Engineer: What is the target, and where is its site?

Analyst: It is Fffdb596-a682-419e-947d-cf7e28dbb15f, a protein, or perhaps one domain, from the fungal family Chaetomiaceae. The site is mostly helical, mixing aromatic, aliphatic and charged side chains. All structures and binding effects here are predictions, not experimental findings.

Engineer: The target sequence is: MSRRNVLDFADQFVPFVPVAVQAHHLVNHLLQSGCDWGRLYGEALRGWFLANHGSDEERWFDAIISELKWRG

The starting nanobody, numbered sequentially like the target, is: DVQLVESGGGVVQPGGSLRLSCVASGYVMYRQGNGWYRQAPGKEREKVAHIEWQFWNIYADSAKGRFTISRDESKNTVYLQMNSLRPEDTAAYYCRAMWAMEEIWYWGQGTLVTVSS

Predicted complex (target, then binder):
């Protein structure tokens, strides 16, 4: 939880919008802003792990991870 | 087809140790993520540990310092070393694998761990 994470589920997730579309745009924005791919991937993986299995938060981080693997 | 077969479960006293194994077939571990989950009766499945290619292993707070996930890619096997076991660790333990190309998660059949005095 701790510090603000640019991938923070509470700040980024918009219900009822396809999560893959949101993840695509956020990842594009962050990479274009100079964020490190490996750092984003590690943070997304940690967020995914800490999320309850089956939750919307888990799905969010899973979509971010998938987007990053596509570019990686 | 992908198969994950867990083994190594059993009955142990509190403070004891067990080593779980998960042998994969039809699946290549190179550049993939693997994890251990557990499910106690009447509870939802929860993440225990995760190992990812080129990243640090991740553990649930309840497992940190006591459990170690590892894998041997030459044997297509993932391990969970469980030390200092407690009664609350009693659960069915499941191996899970993600096949990144298909984005499909696979489960094993589970292996039962019972910690009781």
């Amino acid at each position: 939880m701790s510090r603000r994470n640019v991938l923070d589920f509470a700040d980024q997730f918009v219900p009822f919008v396809p999560v893959a579309v949101q993840a695509h745009h956020l990842v594009n924005h962050l990479l274009q802003s100079g964020c490190d791919w490996g750092r984003l991937y590690g943070e997304a993986l940690r967020g995914w792990f800490l999320a309850n299995h089956g939750s919307d938060e888990e799905r969010w981080f899973d979509a971010i991870i998938s987007e990053l693997k596509w570019r990686g | 087809d992908v198969q994950l077969v867990e083994s190594g479960g059993g009955v142990v006293q509190p403070g004891g140790s067990l080593r779980l194994s998960c042998v994969a077939s039809g699946y290549v571990m190179y550049r993939q993520g693997n994890g251990w989950y557990r499910q106690a009766p009447g509870k939802e499945r929860e993440k225990v540990a995760h190992i990812e290619w080129q990243f640090w292993n991740i553990y649930a707070d309840s497992a940190k310092g006591r459990f170690t996930i590892s894998r041997d890619e030459s044997k297509n096997t993932v391990y969970l070393q469980m030390n200092s076991l407690r009664p609350e660790d009693t659960a069915a333990y499941y191996c899970r694998a993600m096949w990144a190309m298909e984005e499909i998660w696979y489960w094993g059949q589970g292996t039962l761990v019972t910690v009781s005095s």

How do they meet?

Analyst: In the model, binder CDR2 covers target Tyr41, Leu45, Trp48 and Phe49. Framework Lys47 forms a salt bridge with target Glu58, while framework Tyr37 and Trp107 contact target His53. This design is the first incumbent, the best so far.

Engineer: Does p.Arg31Asp, in CDR1, favour or disfavour binding?

Analyst: Neither, by prediction, so the incumbent stays. Arginine has no steady contact, and aspartate only grazes target Lys69, probably too little for their opposite charges to matter.

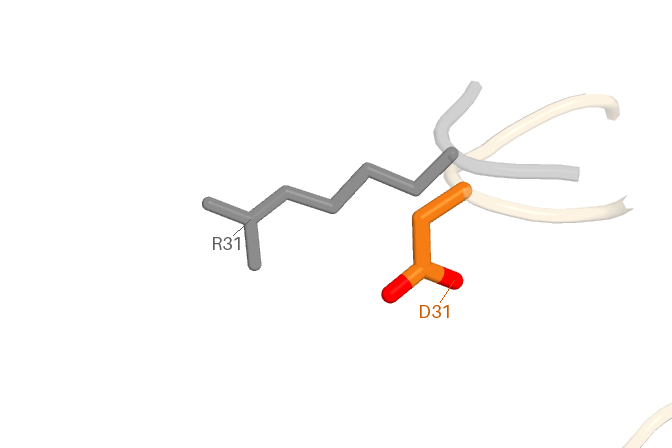
The p.Arg31Asp edit, old side chain gray and new orange, with no target residue (blue in other close-ups) near enough to draw. Only one of the repeated predictions is pictured each time, with dashes for its possible hydrogen bonds; some don't hold up in repeat predictions, and the text doesn't count them.

Engineer: Any binding penalty from p.Ile58Gly and p.Tyr59Ala in CDR2, with p.Arg96Ala and p.Glu103Ile in CDR3?

Analyst: Yes, a predicted penalty, and the candidate cannot be placed reliably. Glycine removes the side chain that covers target Leu45 and Phe49. That is a plausible cause, since the other three original residues only brush the target.

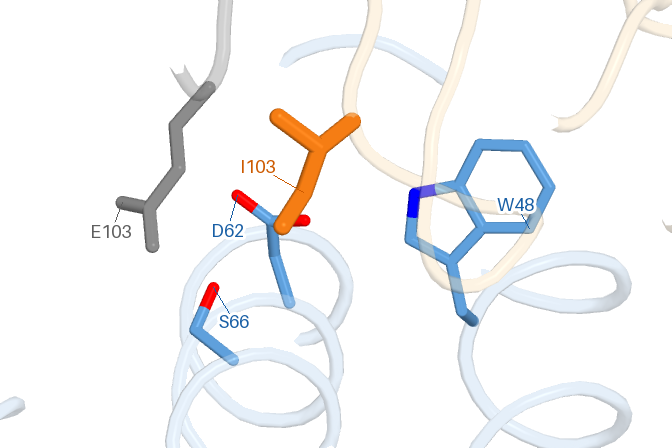
The p.Glu103Ile edit, overlaid on the earlier pose, with target Trp48, Asp62 and Ser66.

Engineer: I'm curious whether p.Glu52Ala, p.Ile58Val, p.Tyr59Phe and p.Arg96Phe leave the target bound more firmly.

Analyst: No, less firmly in the model, with an uncertain pose. CDR2's Glu52 hydrogen-bonds to target Tyr41 and pairs with Lys69; alanine can do neither. Valine also shortens a hydrophobic contact residue, so blame cannot be assigned.

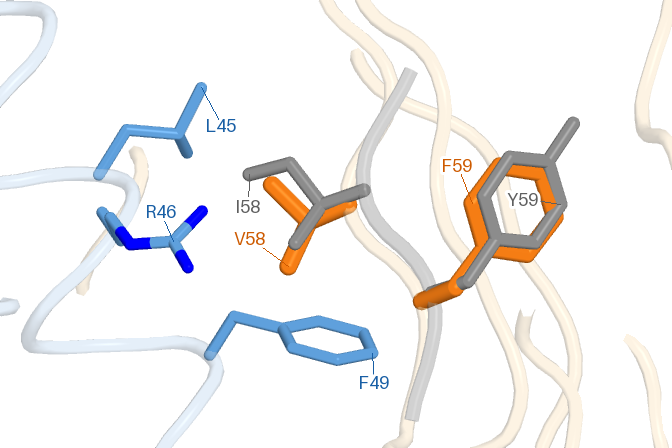
The p.Ile58Val and p.Tyr59Phe edits, overlaid on the earlier pose, with target Leu45, Arg46 and Phe49.

Engineer: Are p.Glu52Trp and p.Phe55Tyr in CDR2, plus p.Met98Glu in CDR3, predicted to make the binder hold the target less well?

Analyst: Yes, weaker binding is predicted, without a dependable pose. Tryptophan replaces the acid with bulk, tyrosine adds a hydroxyl to the ring against target Tyr41 and Gly42, and glutamate puts negative charge near target Asp62. Any could contribute.

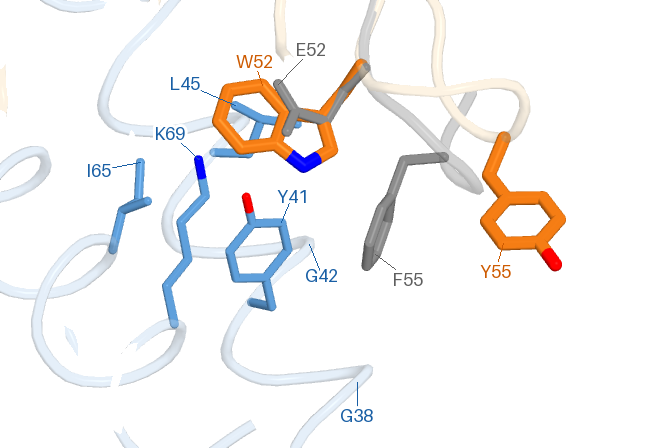
The p.Glu52Trp and p.Phe55Tyr edits, overlaid on the earlier pose, with target residues including Tyr41, Gly42 and Lys69.

Engineer: Is the CDR2 variant p.Trp56Pro a stronger binder?

Analyst: Yes, far stronger by prediction, and it becomes the incumbent. Neither residue steadily touches the target, though binder Trp105 gains contact with target Asp62. Proline may hold the loop in a useful shape, but the contacts alone don't explain so large a gain.

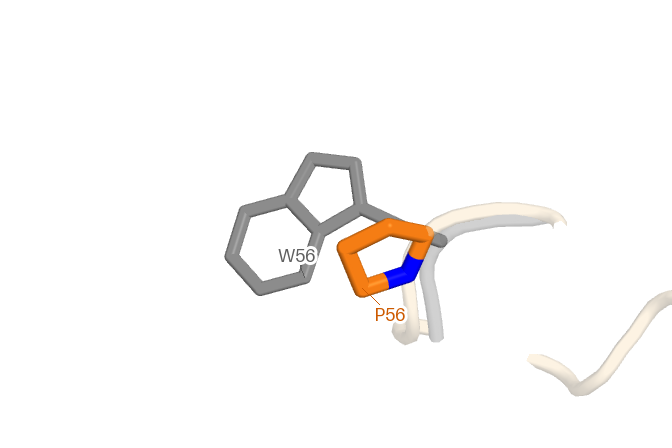
The p.Trp56Pro edit, with no target residue close enough to draw.

Engineer: Comment on whether p.Arg96Tyr favours or disfavours binding.

Analyst: It is computed to do neither, so it isn't kept. Arginine skims target His53, whereas tyrosine rests against Trp48. Losses elsewhere may offset that, including binder Lys47's hydrogen bond to the backbone of target Ala51.

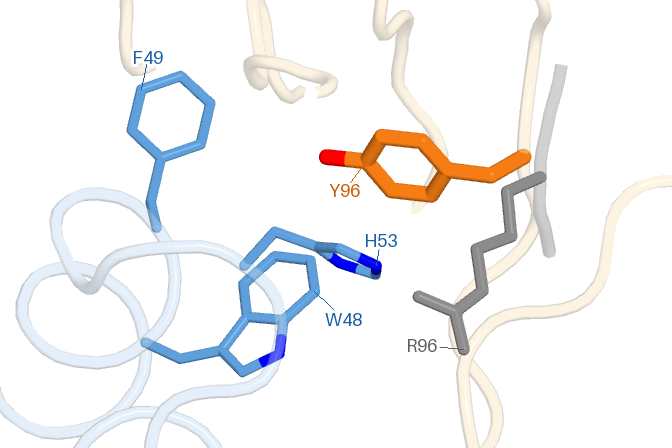
The p.Arg96Tyr edit, with target Trp48, Phe49 and His53.

Engineer: Any penalty from p.Phe55Gly?

Analyst: Yes, a large predicted one. The phenyl ring lies across target Gly38, Tyr41, Gly42 and Leu45, and glycine keeps none of those contacts. The target's glycines probably leave a flat stretch of helix that suits a ring.

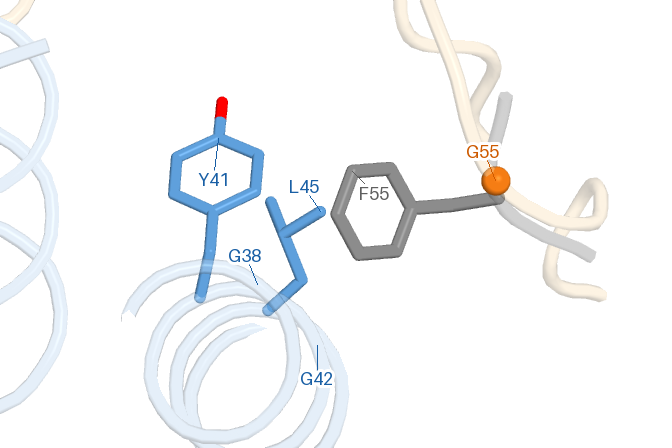
The p.Phe55Gly edit, with target Gly38, Tyr41, Gly42 and Leu45.

Engineer: Do p.Phe55Ile, p.Tyr59Leu and CDR3's p.Trp99Asp leave the target held more firmly?

Analyst: No, much less firmly in the model. Isoleucine reaches target Tyr41 and Leu45 but misses both glycines. Binder position 59 still grazes Phe49 and position 99 remains out of contact, making the lost ring the likeliest cause.

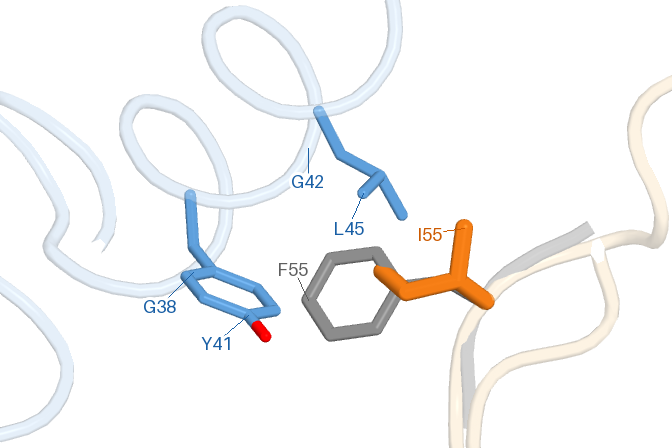
The p.Phe55Ile edit, with target Gly38, Tyr41, Gly42 and Leu45.

Engineer: Are p.Phe55Val, p.Ile58Lys and p.Arg96Trp expected to weaken binding?

Analyst: Yes, far weaker binding is predicted, and the placement is unreliable. The ring is gone, and lysine brings charge to target Leu45 and Phe49, near the positive Arg46. Both look unfavourable, though neither is isolated here.

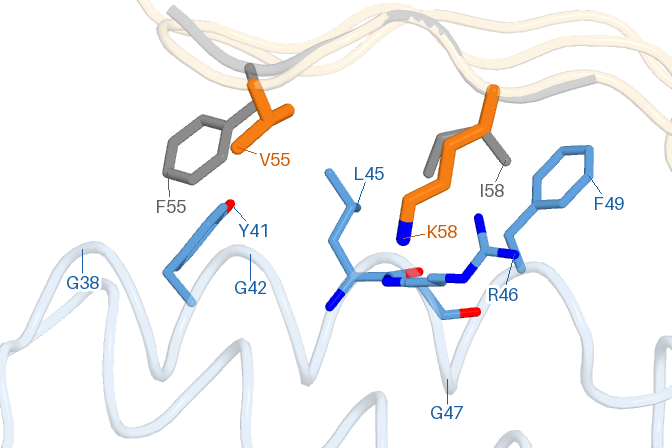
The p.Phe55Val and p.Ile58Lys edits, overlaid on the earlier pose, with target residues including Leu45, Arg46 and Phe49.

Engineer: Is the candidate with p.Ile58Val, p.Tyr59Ala, p.Trp99Phe and CDR3's p.Trp105Leu stronger?

Analyst: No, it is predicted to be much weaker, with no trustworthy pose. All four side chains shrink, including Ile58 against target Leu45 and Phe49, and Trp105 against Asp62. Lost packing may be responsible.

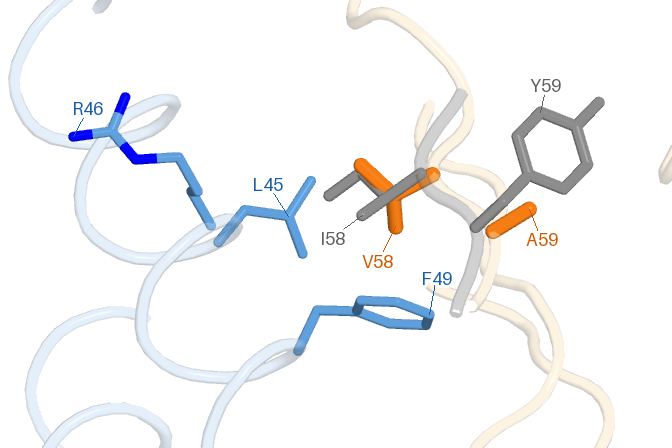
The p.Ile58Val and p.Tyr59Ala edits, with target Leu45, Arg46 and Phe49.

Engineer: Do p.Glu52Asp, p.Met98Ile and p.Trp99Asn favour or disfavour binding?

Analyst: They disfavour it, by prediction. Aspartate keeps the hydrogen bond to target Tyr41, isoleucine meets Trp48 as methionine does, and binder position 99 makes no steady contact either way. The contacts don't explain the drop.

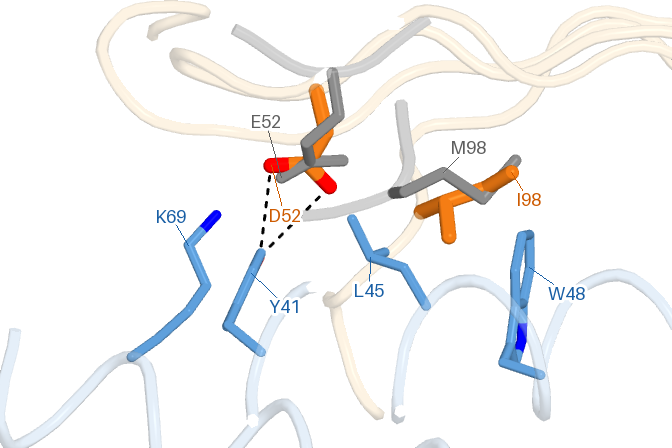
The p.Glu52Asp and p.Met98Ile edits, with target Tyr41, Leu45, Trp48 and Lys69.

Engineer: Any penalty from p.Glu52Asp and p.Trp99Asn with CDR3's p.Glu102Thr instead?

Analyst: Yes, a modelled penalty. The edited positions' contacts are unchanged, but binder Phe55 loses target Gly38 and Tyr41, suggesting a shifted fit. This candidate shares two edits with the previous one, so neither can be singled out.

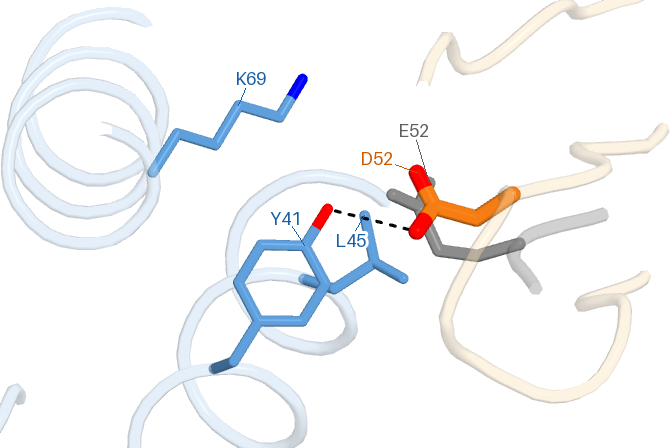
The p.Glu52Asp edit, with target Tyr41, Leu45 and Lys69.

Engineer: I'm curious whether p.Glu102Met tightens the hold.

Analyst: No, the predicted hold is about as firm, and the incumbent stands. Neither side chain makes steady contact, which may be why removing the charge matters little.

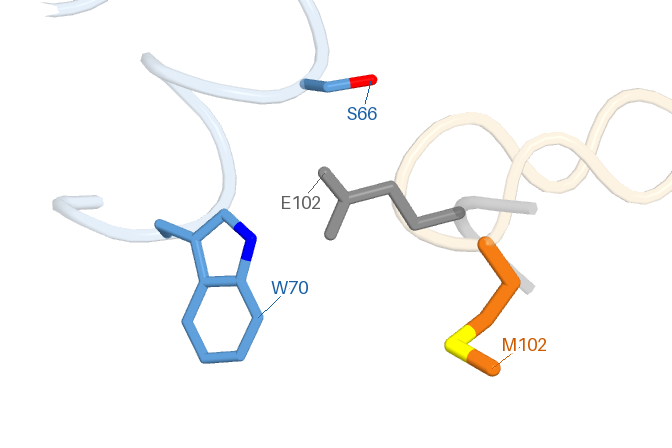
The p.Glu102Met edit, with target Ser66 and Trp70.

Engineer: Is the p.Phe55Leu variant expected to bind less well?

Analyst: Yes, weaker binding is predicted. Of the ring's partners, leucine retains only target Tyr41. It costs less than glycine does, but hydrophobicity apparently cannot replace a broad, flat face.

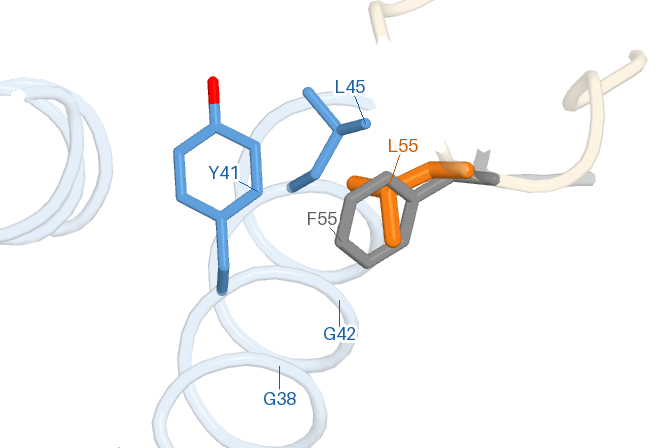
The p.Phe55Leu edit, with target Gly38, Tyr41, Gly42 and Leu45.

Engineer: Do CDR2's p.Trp53Asp and CDR3's p.Ala100Phe and p.Trp105Ser make a stronger binder?

Analyst: Yes, stronger by prediction, and all three carry forward. Where alanine has no steady contact, Phe100 nestles among target Leu45, Trp48, Asp62 and Ile65, its backbone hydrogen-bonding to Ser66. Ser105 gives up Asp62, and binder position 53 stays clear of the target. Filling that largely hydrophobic patch plausibly drives the gain, though no candidate tests it alone.

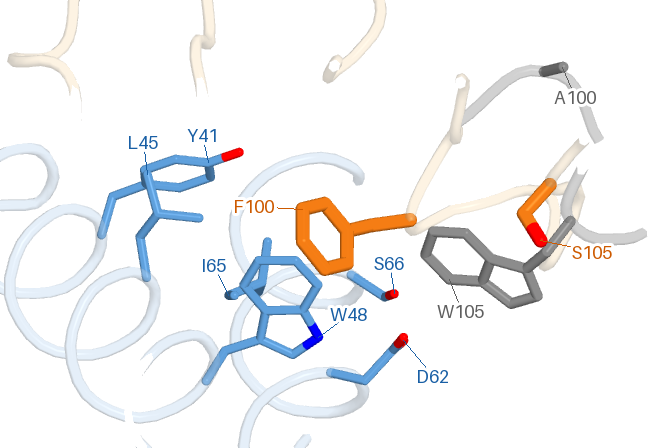
The p.Ala100Phe and p.Trp105Ser edits, the old binder overlaid on the new pose, with target residues including Leu45, Trp48, Asp62 and Ile65.

Engineer: Comment on the binding effect of p.Glu52Asp, p.Gln54Leu and p.Ile58Leu in CDR2, with p.Met101Arg in CDR3.

Analyst: They favour predicted binding, giving a new incumbent. Leu54 meets target Trp37 and Tyr41, where glutamine has no steady contact, and Leu58 adds Arg46 to isoleucine's partners. Asp52 keeps the Tyr41 hydrogen bond, while the Lys69 salt bridge passes to binder Asp53. Arg101 loses target Ser66 but keeps Lys69 and Trp70, adding a backbone hydrogen bond with the latter. The credit belongs to the set.

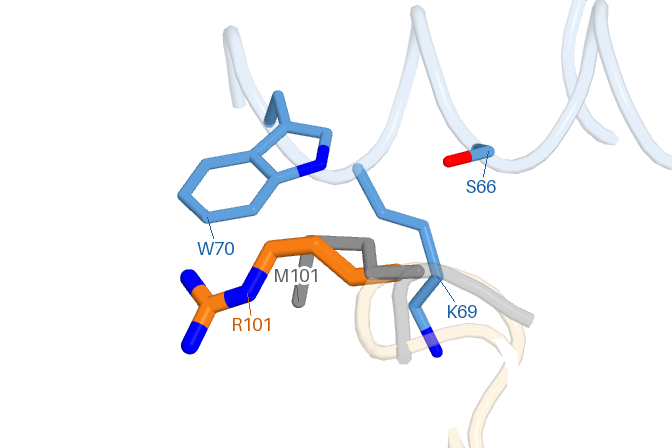
The p.Met101Arg edit, with target Ser66, Lys69 and Trp70.

Engineer: Any penalty from p.Asp53Trp, p.Leu58Glu and p.Phe100Trp?

Analyst: Yes, a large computed one, despite new contacts. Trp53 reaches target Trp37 and Tyr41 but forfeits the Lys69 salt bridge. Glu58 pairs with target Arg46 but leaves Leu45, as does binder His50. The bulkier Trp100 trades Asp62 for Lys69. Uncovering hydrophobic surface and losing the established charge pair may outweigh the additions.

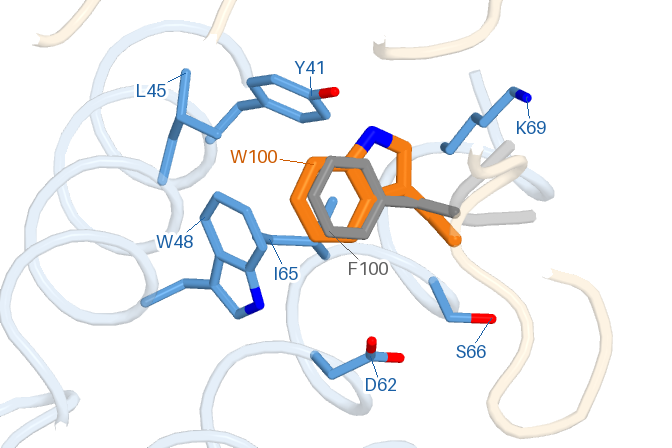
The p.Phe100Trp edit, with target residues including Leu45, Trp48, Ile65 and Lys69.

Engineer: Do CDR1's p.Gly33Ser and CDR3's p.Met98Ile and p.Glu102Leu leave the target bound more firmly?

Analyst: No, about as firmly in the model, so they aren't kept. Isoleucine preserves methionine's hydrophobic contact with target Trp48, and the other two positions remain out of steady contact.

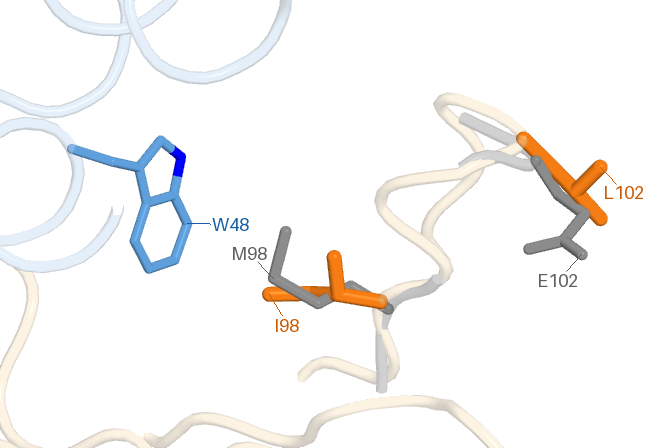
The p.Met98Ile and p.Glu102Leu edits, with target Trp48.

Engineer: Which design is best overall?

Analyst: The incumbent, carrying p.Glu52Asp, p.Trp53Asp, p.Gln54Leu, p.Trp56Pro, p.Ile58Leu, p.Ala100Phe, p.Met101Arg and p.Trp105Ser. It is predicted to bind far better than the start, with a confidently modelled interface.

Its sequence is: DVQLVESGGGVVQPGGSLRLSCVASGYVMYRQGNGWYRQAPGKEREKVAHIDDLFPNLYADSAKGRFTISRDESKNTVYLQMNSLRPEDTAAYYCRAMWFREEISYWGQGTLVTVSS

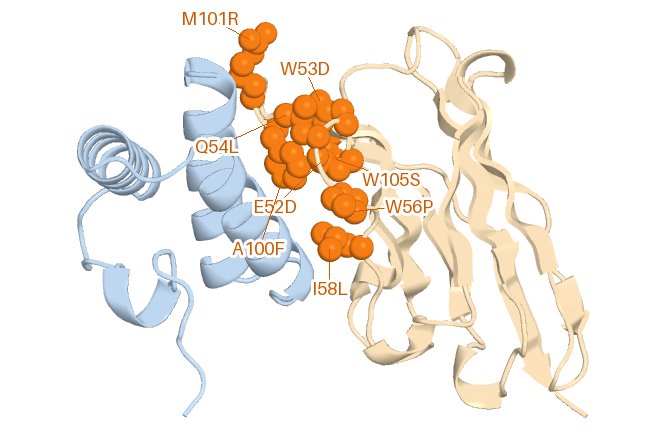
The final complex, target pale blue and binder pale orange, with side chains that differ from the start as orange spheres.

Engineer: What does this target want from a binder?

Analyst: The predictions favour hydrophobic cover for its Tyr41, Leu45, Trp48 and Phe49, edged with polar contacts. The clearest preferences on the binder, from single edits, are phenylalanine at 55 and proline at 56.

Combined edits support leucines at 54 and 58, phenylalanine at 100 and arginine at 101, with an acid at 52 for target Tyr41 and another at 53 for Lys69. Methionine or isoleucine suits 98. Binder Tyr37, Lys47, His50 and Trp107 also carry the interface, though no edit tests them.

The predictions argue against smaller, non-aromatic residues at 55 and, less certainly, against shrinking or charging 58 or removing the acid at 52.